# A nanobody on the helical surface of CutA

The nanobody covered a largely helical surface of the divalent-cation tolerance protein CutA from Candidatus Poseidoniales, where exposed leucines lay among charged side chains, with loops along the edge.

Target sequence: MSITSIEDFMSSPLFMPEQLLIILTTLPSEWDEYRVGSFAQLLLESGAACIEYSPVQSVYRWEGQVTSSKEWKLEIKSSFSCKKRLLDVLSLHHPYDVPQLVYLSAETSELYATWASQDLPKDAGE

Starting nanobody: QVQLQESGGGLVQAGGSLRLSCAASGTTVSDKAMGWYRQAPGKEREFVATILSDGRILYADSVKGRFTISRDNAKNTVYLQMNSLKPEDTAVYYCAVLDYDDDDDYRGYKYWGQGTQVTVSS

Modelled complex:
Amino acid sequence: MSITSIEDFMSSPLFMPEQLLIILTTLPSEWDEYRVGSFAQLLLESGAACIEYSPVQSVYRWEGQVTSSKEWKLEIKSSFSCKKRLLDVLSLHHPYDVPQLVYLSAETSELYATWASQDLPKDAGE
Amino acid sequence: QVQLQESGGGLVQAGGSLRLSCAASGTTVSDKAMGWYRQAPGKEREFVATILSDGRILYADSVKGRFTISRDNAKNTVYLQMNSLKPEDTAVYYCAVLDYDDDDDYRGYKYWGQGTQVTVSS
């Protein structure tokens, strides 16, 4: 099959935009960077491709008052095949009783999606 | 109602072994993420070992190669085999299970056991 235009490409049975799962959460500011890094390493071992973290200021309404607090923002990138596993790890290990867990579906390049879909060996033996 | 009961703790000499058990009721262990955690006096609770719902196993670096998590679905029980024990393994060990609401695919509820004491002497 030959693809000769953008319109042909978009309607081709071979056109499949690559998908990326992005999970957003926050961690307590009381954690130092080493502890945040250890949590990120756990997510990597669970199949996450990349974890970015940074300090953030959260502003929200609680019991009729505007509240502001410092937190760590985490952005977790992975393939959708790891979604359930990452949910399990986040729910089990997250320090908050009711953590922020926001899931986004994003498009990405084929090369990045392929890289992000690589899973770590559970028990490589070698 | 989900309940977890740990057992198998005790006093053991350094280099020795113990097997901890976590018997579950009110839920099944076969398809749930479960884990072992420990808390030493004056320290925060720390991760030890987890077996995830799809069977993937995770260990803390400090116990890798010495501890083994497993589950017995027929007995509805999760185990922690602890070998080559060191004094720094002394802690109260807690079992936890993640159980999901039928209608909530985005957050599980975490249930804890009462804990069992492990003391490793030199």

All structures and effects on binding were computed rather than measured, reflecting a prediction model's judgment of each interface. Residues are numbered sequentially along each chain, without an antibody numbering scheme.

## Binding loops around the target helices

Step 1 put serine in place of Arg56 in the binder's CDR2. The arginine had hydrogen-bonded to the target's Glu45 backbone, formed a salt bridge with Asp119 and rested against the like-charged Arg85. The mutation was predicted to be harmless but no better, so the start remained the running best. Serine hydrogen-bonded to target Arg85, and relief from repulsion may have balanced the lost contacts.

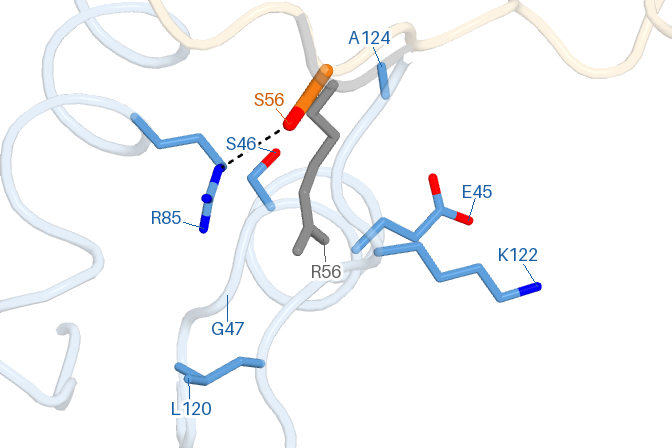
Serine in place of Arg56 near target Glu45 and Arg85, with the old side chain gray, the new one orange and target residues blue. These views use one predicted model apiece and draw its polar contacts as dashes; some don't hold up in repeat predictions, and the text doesn't count them.

Step 2 tried alanine in place of Asp105, a CDR3 residue that only grazed target Leu87. The predicted effect was negative, and aspartate stayed. Alanine made no lasting contact, and so little was lost that the contacts did not explain the result.

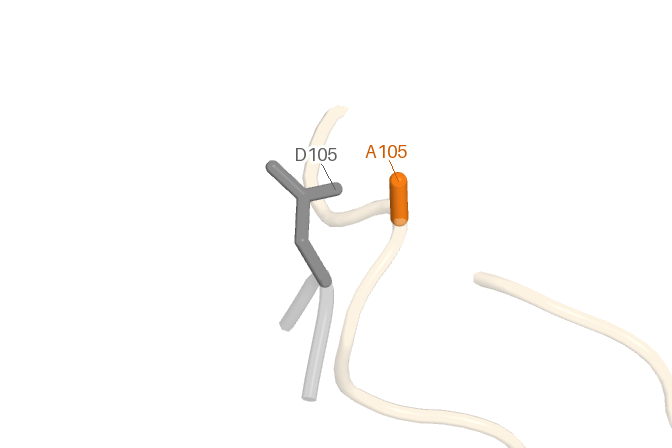
Alanine in place of Asp105, with no target residue near enough to draw.

Step 3 placed histidine in place of Ala33, which packed against target Asp88 from CDR1. The modelled interface deteriorated sharply, and the mutation was dropped. No reliable binding pose emerged, possibly because the ring could not fit where a methyl group had met the helix.

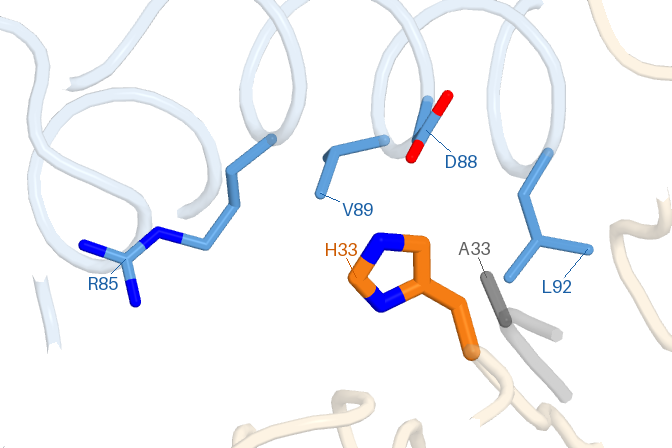
Histidine in place of Ala33, beside target Asp88, Val89 and Leu92.

Step 4 combined leucine in place of Met34 in CDR1 with tyrosines in place of Arg107 and Lys110 in CDR3. On the target, the methionine had brushed Leu92, and the arginine had bonded to the Asp97 backbone and touched Pro99. The lysine had lain against Leu92, hydrogen-bonding to its backbone and that of His94.

This variant was expected to be a much weaker binder and was set aside. It could not be placed with confidence. Losing the lysine's backbone bonds was a plausible cause, though no mutation was isolated.

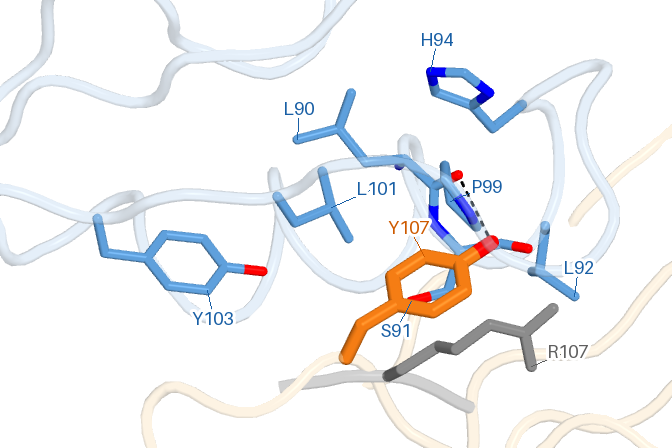
Tyrosine in place of Arg107, with target Pro99, Leu101 and Tyr103.

## CDR3 and CDR2 along the central helix

Step 5 introduced proline in place of Tyr106, whose ring leaned on Tyr103 in a target strand. The predicted effect was strongly negative, so tyrosine was retained. The pose became uncertain, perhaps because proline both removed that contact and constrained the CDR3 backbone.

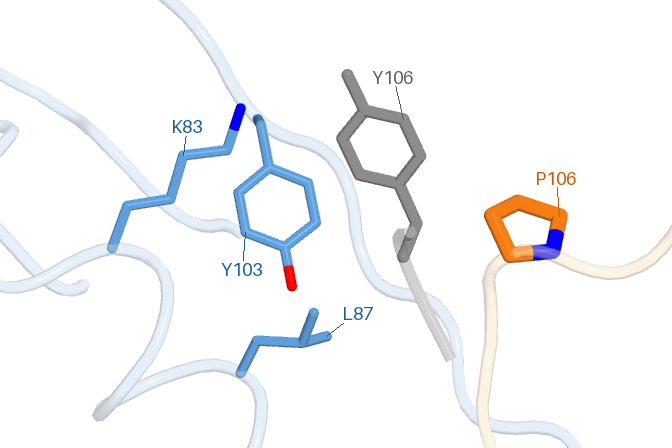
Proline in place of Tyr106, overlaid on the earlier pose near target Lys83, Leu87 and Tyr103.

Step 6 brought histidine in place of Leu52 and serines in place of Asp54 and Gly108. In CDR2, the leucine had packed against target Arg85 and Val89, while the aspartate paired with Arg85. The CDR3 glycine had made a backbone hydrogen bond to target Ser91. Together the mutations were predicted to be very harmful, and none was kept. No dependable pose remained; giving up nonpolar packing and a salt bridge at once may have been too costly.

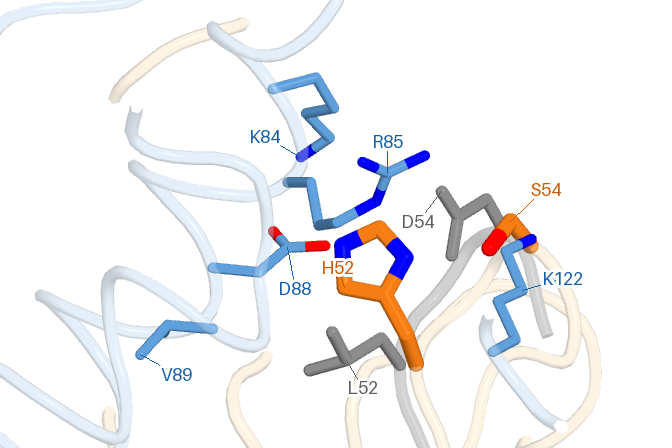
Histidine in place of Leu52 and serine in place of Asp54, overlaid on the earlier pose near target Arg85 and Val89.

Step 7 tested isoleucine in place of Tyr100 in CDR3, where the tyrosine touched target Leu87 and hydrogen-bonded to Asp88. The modelled interface deteriorated greatly, leaving the running best unchanged. New contacts could not be assigned, but isoleucine's lack of a hydroxyl for that bond suggested a cause.

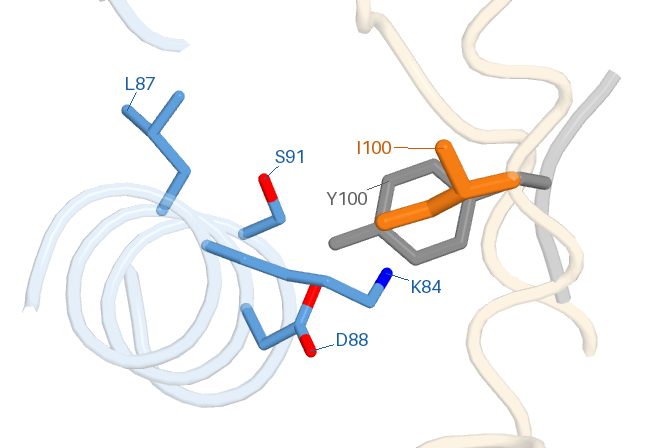
Isoleucine in place of Tyr100, beside target Leu87 and Asp88.

Step 8 joined tryptophan in place of Met34, phenylalanine in place of Asp54 and glutamine in place of Arg56. The methionine had skimmed target Leu92, the aspartate had paired with Arg85, and the arginine had reached Glu45, Arg85 and Asp119. A far weaker binder was predicted, and the set was discarded. With no trustworthy pose, the cause stayed open: the salt bridges may have mattered, or tryptophan may have crowded the nanobody's core.

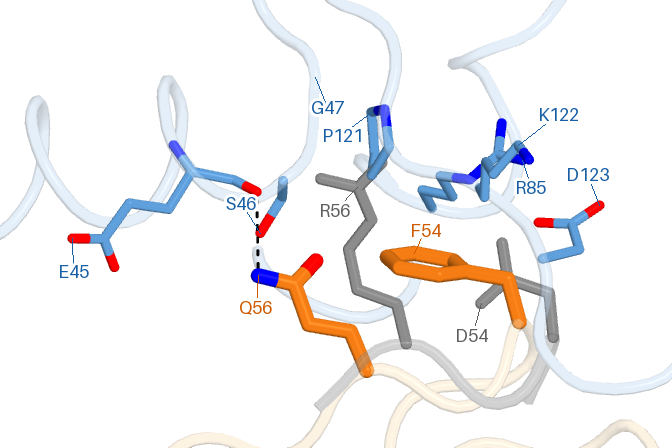
Glutamine in place of Arg56 and phenylalanine in place of Asp54, near target Glu45 and Arg85.

Step 9 put leucine in place of Tyr100, the partner of target Leu87 and Asp88. Its predicted effect was strongly negative, and tyrosine again stayed. As with isoleucine, the pose was unresolved, suggesting that hydrophobic bulk could not replace tyrosine's reach and polar tip.

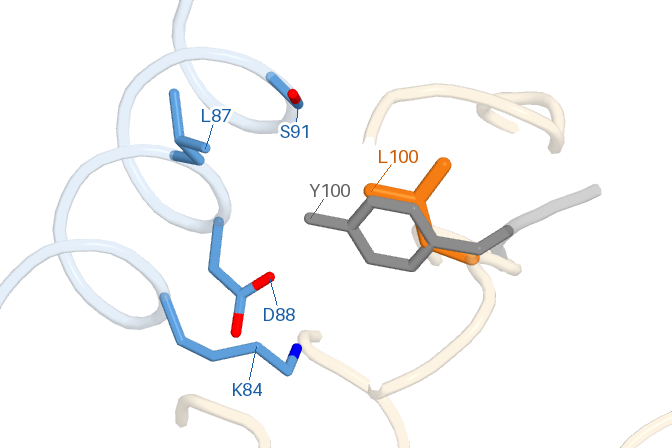
Leucine in place of Tyr100, with target Lys84, Leu87 and Asp88.

Step 10 tried leucine in place of Tyr106, which packed against target Tyr103. The mutation was predicted to be very harmful and was not carried forward. The model found no convincing pose. Since leucine lacks proline's backbone constraint, a purely nonpolar side chain seemed a poor match here.

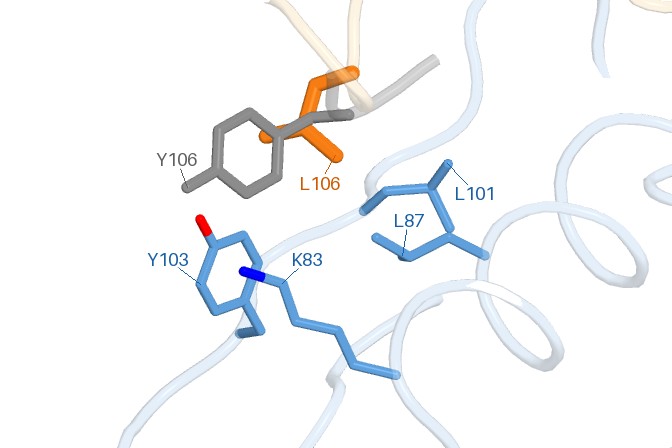
Leucine in place of Tyr106, near target Lys83, Leu87 and Tyr103.

## The loops and strand at the rim

Step 11 paired glycine in place of Asp54 with arginine in place of Lys110. The aspartate had formed a salt bridge with target Arg85, and the lysine had bonded to the target backbone at Leu92 and His94. The modelled interface deteriorated, and the pair was dropped.

Arginine kept the lysine's contacts, adding a bond to the target's Tyr96 backbone and a salt bridge with Asp97. Glycine held no steady contact, and binder Tyr100 slipped off target Leu87. The lost CDR2 salt bridge, or a looser loop, may have outweighed the additions.

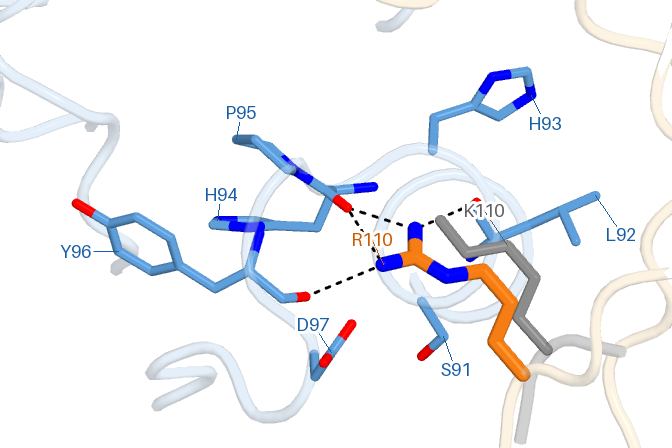
Arginine in place of Lys110, beside target Leu92, His94, Tyr96 and Asp97.

Step 12 tested tryptophan in place of Arg56, which bonded to the target's Glu45 backbone, paired with Asp119 and lay against Arg85. The predicted effect was positive, and this became the running best.

Tryptophan preserved the backbone bond and packed against target Arg85, Pro121, Asp123 and Ala124. Binder Leu52 and Ser53 gained contacts with target Asp88, while binder Thr50 lost its bond to target His93. Serine had also removed the charge repulsion, without benefit, so the ring's broad packing probably made the difference.

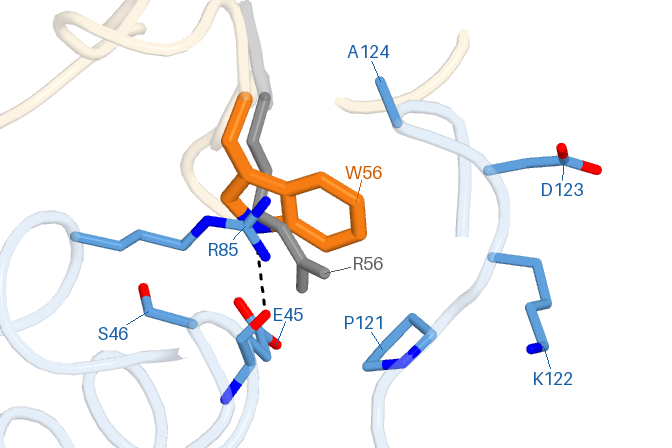
Tryptophan in place of Arg56, among target Glu45, Arg85, Pro121 and Asp123.

Step 13 combined phenylalanine in place of Arg107 with arginine in place of Lys110. In the running best, binder Arg107 had no stable partner, and Lys110 engaged only target Leu92. The variant was expected to be a stronger binder, and both mutations were carried forward.

Phenylalanine settled against target Leu87, Leu101 and Tyr103, a hydrophobic patch suited to its ring. Arginine bonded to the target backbone at Leu92, His94 and Tyr96 and paired with Asp97, its broad charged group offering more hydrogen-bonding directions than lysine. Binder Thr50 regained its bond, and Asp105 made a backbone bond to target Lys84, although the contacts newly gained at target Asp88 disappeared. Either mutation, or both, could have supplied the benefit.

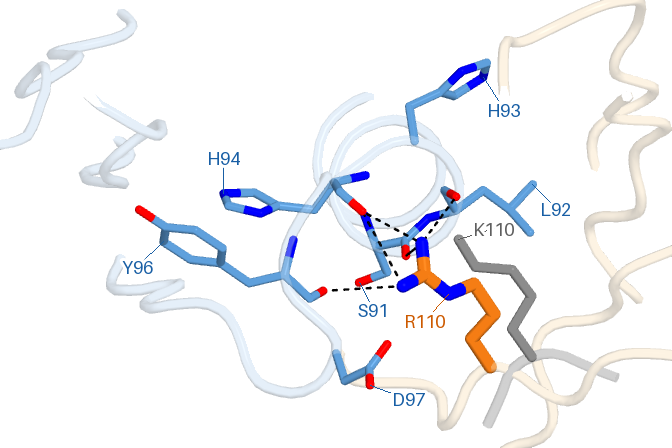
Arginine in place of Lys110, with target Leu92, His94, Tyr96 and Asp97.

Step 14 brought proline in place of Leu52, alanine in place of Gly108 and tyrosine in place of Arg110. The leucine had covered target Arg85 and Val89, the glycine had just reached Ser91, and the arginine had held the backbone bonds and the Asp97 salt bridge. The modelled interface deteriorated severely, so the running best stood. No pose was reliable enough to separate the causes, but earlier sets that removed binder Leu52 or put tyrosine at 110 had fared similarly.

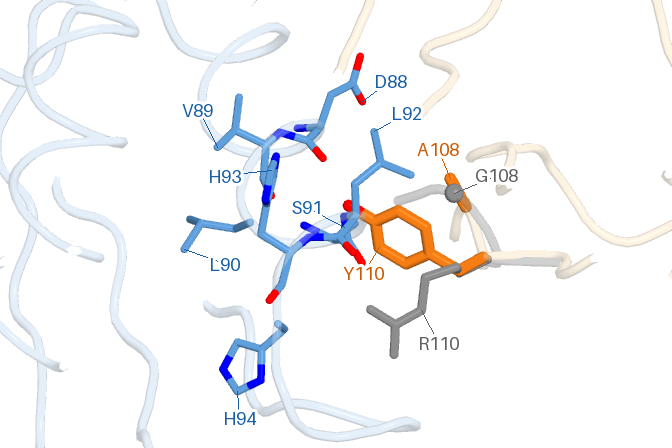
Tyrosine in place of Arg110 and alanine in place of Gly108, overlaid on the earlier pose near target Ser91, Leu92 and His94.

Step 15 changed CDR3 with serine in place of Asp102, aspartate in place of Tyr106 and lysine in place of Tyr109. Of these, only Tyr106 had steady contacts, by then with target Lys83, Lys84 and Leu87. The combination was predicted to be helpful and became the running best.

The new aspartate formed a salt bridge with target Lys83 and both hydrogen-bonded to and packed against Tyr103. Serine and lysine found no lasting partners, and binder Asp105 lost its backbone bond. Polar contacts unavailable to proline or leucine plausibly explained the gain, though the accompanying mutations and the altered loop left the credit uncertain.

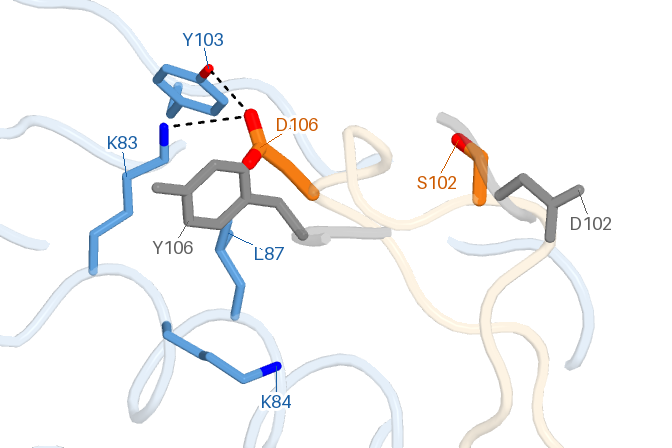
Aspartate in place of Tyr106 and serine in place of Asp102, with target Lys83 and Tyr103.

## The whole interface

The best design overall came from step 15 and carried Trp56, Ser102, Asp106, Phe107, Lys109 and Arg110. Its interface was confidently modelled, and it was expected to be a much stronger binder than the start.

Final nanobody: QVQLQESGGGLVQAGGSLRLSCAASGTTVSDKAMGWYRQAPGKEREFVATILSDGWILYADSVKGRFTISRDNAKNTVYLQMNSLKPEDTAVYYCAVLDYDSDDDDFGKRYWGQGTQVTVSS

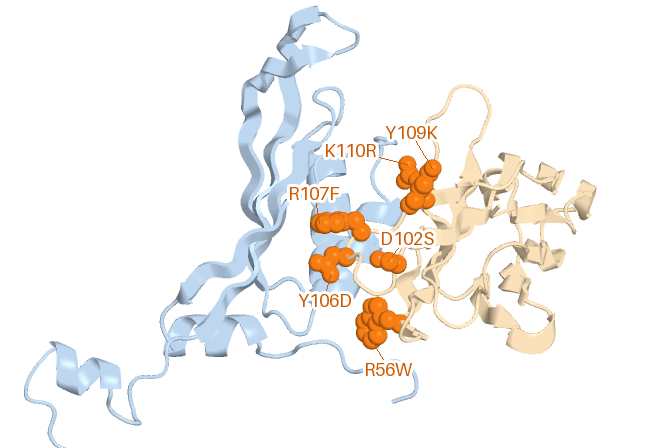
The final complex, with the target pale blue, the binder pale orange and side chains that differ from the start as orange spheres.

In CDR2, the predictions favored a large aromatic at 56 against target Arg85 and Pro121, alongside the original Leu52 and acidic Asp54. In CDR3, they favored tyrosine at 100 for bonding to target Asp88. With support only from combined mutations, they also favored aspartate at 106 near target Lys83, phenylalanine at 107 on the hydrophobic patch, and arginine at 110 for the target's exposed backbone and Asp97. Binder Tyr37, Phe47 and Leu98 packed around target Leu92 and His93 but were never varied.

The predictions argued against histidine's bulk at binder position 33, alanine at 105, and proline or leucine at 106. They likewise disfavored aliphatic replacements for Tyr100 and combinations that gave up Leu52, Asp54 or the positive charge at 110.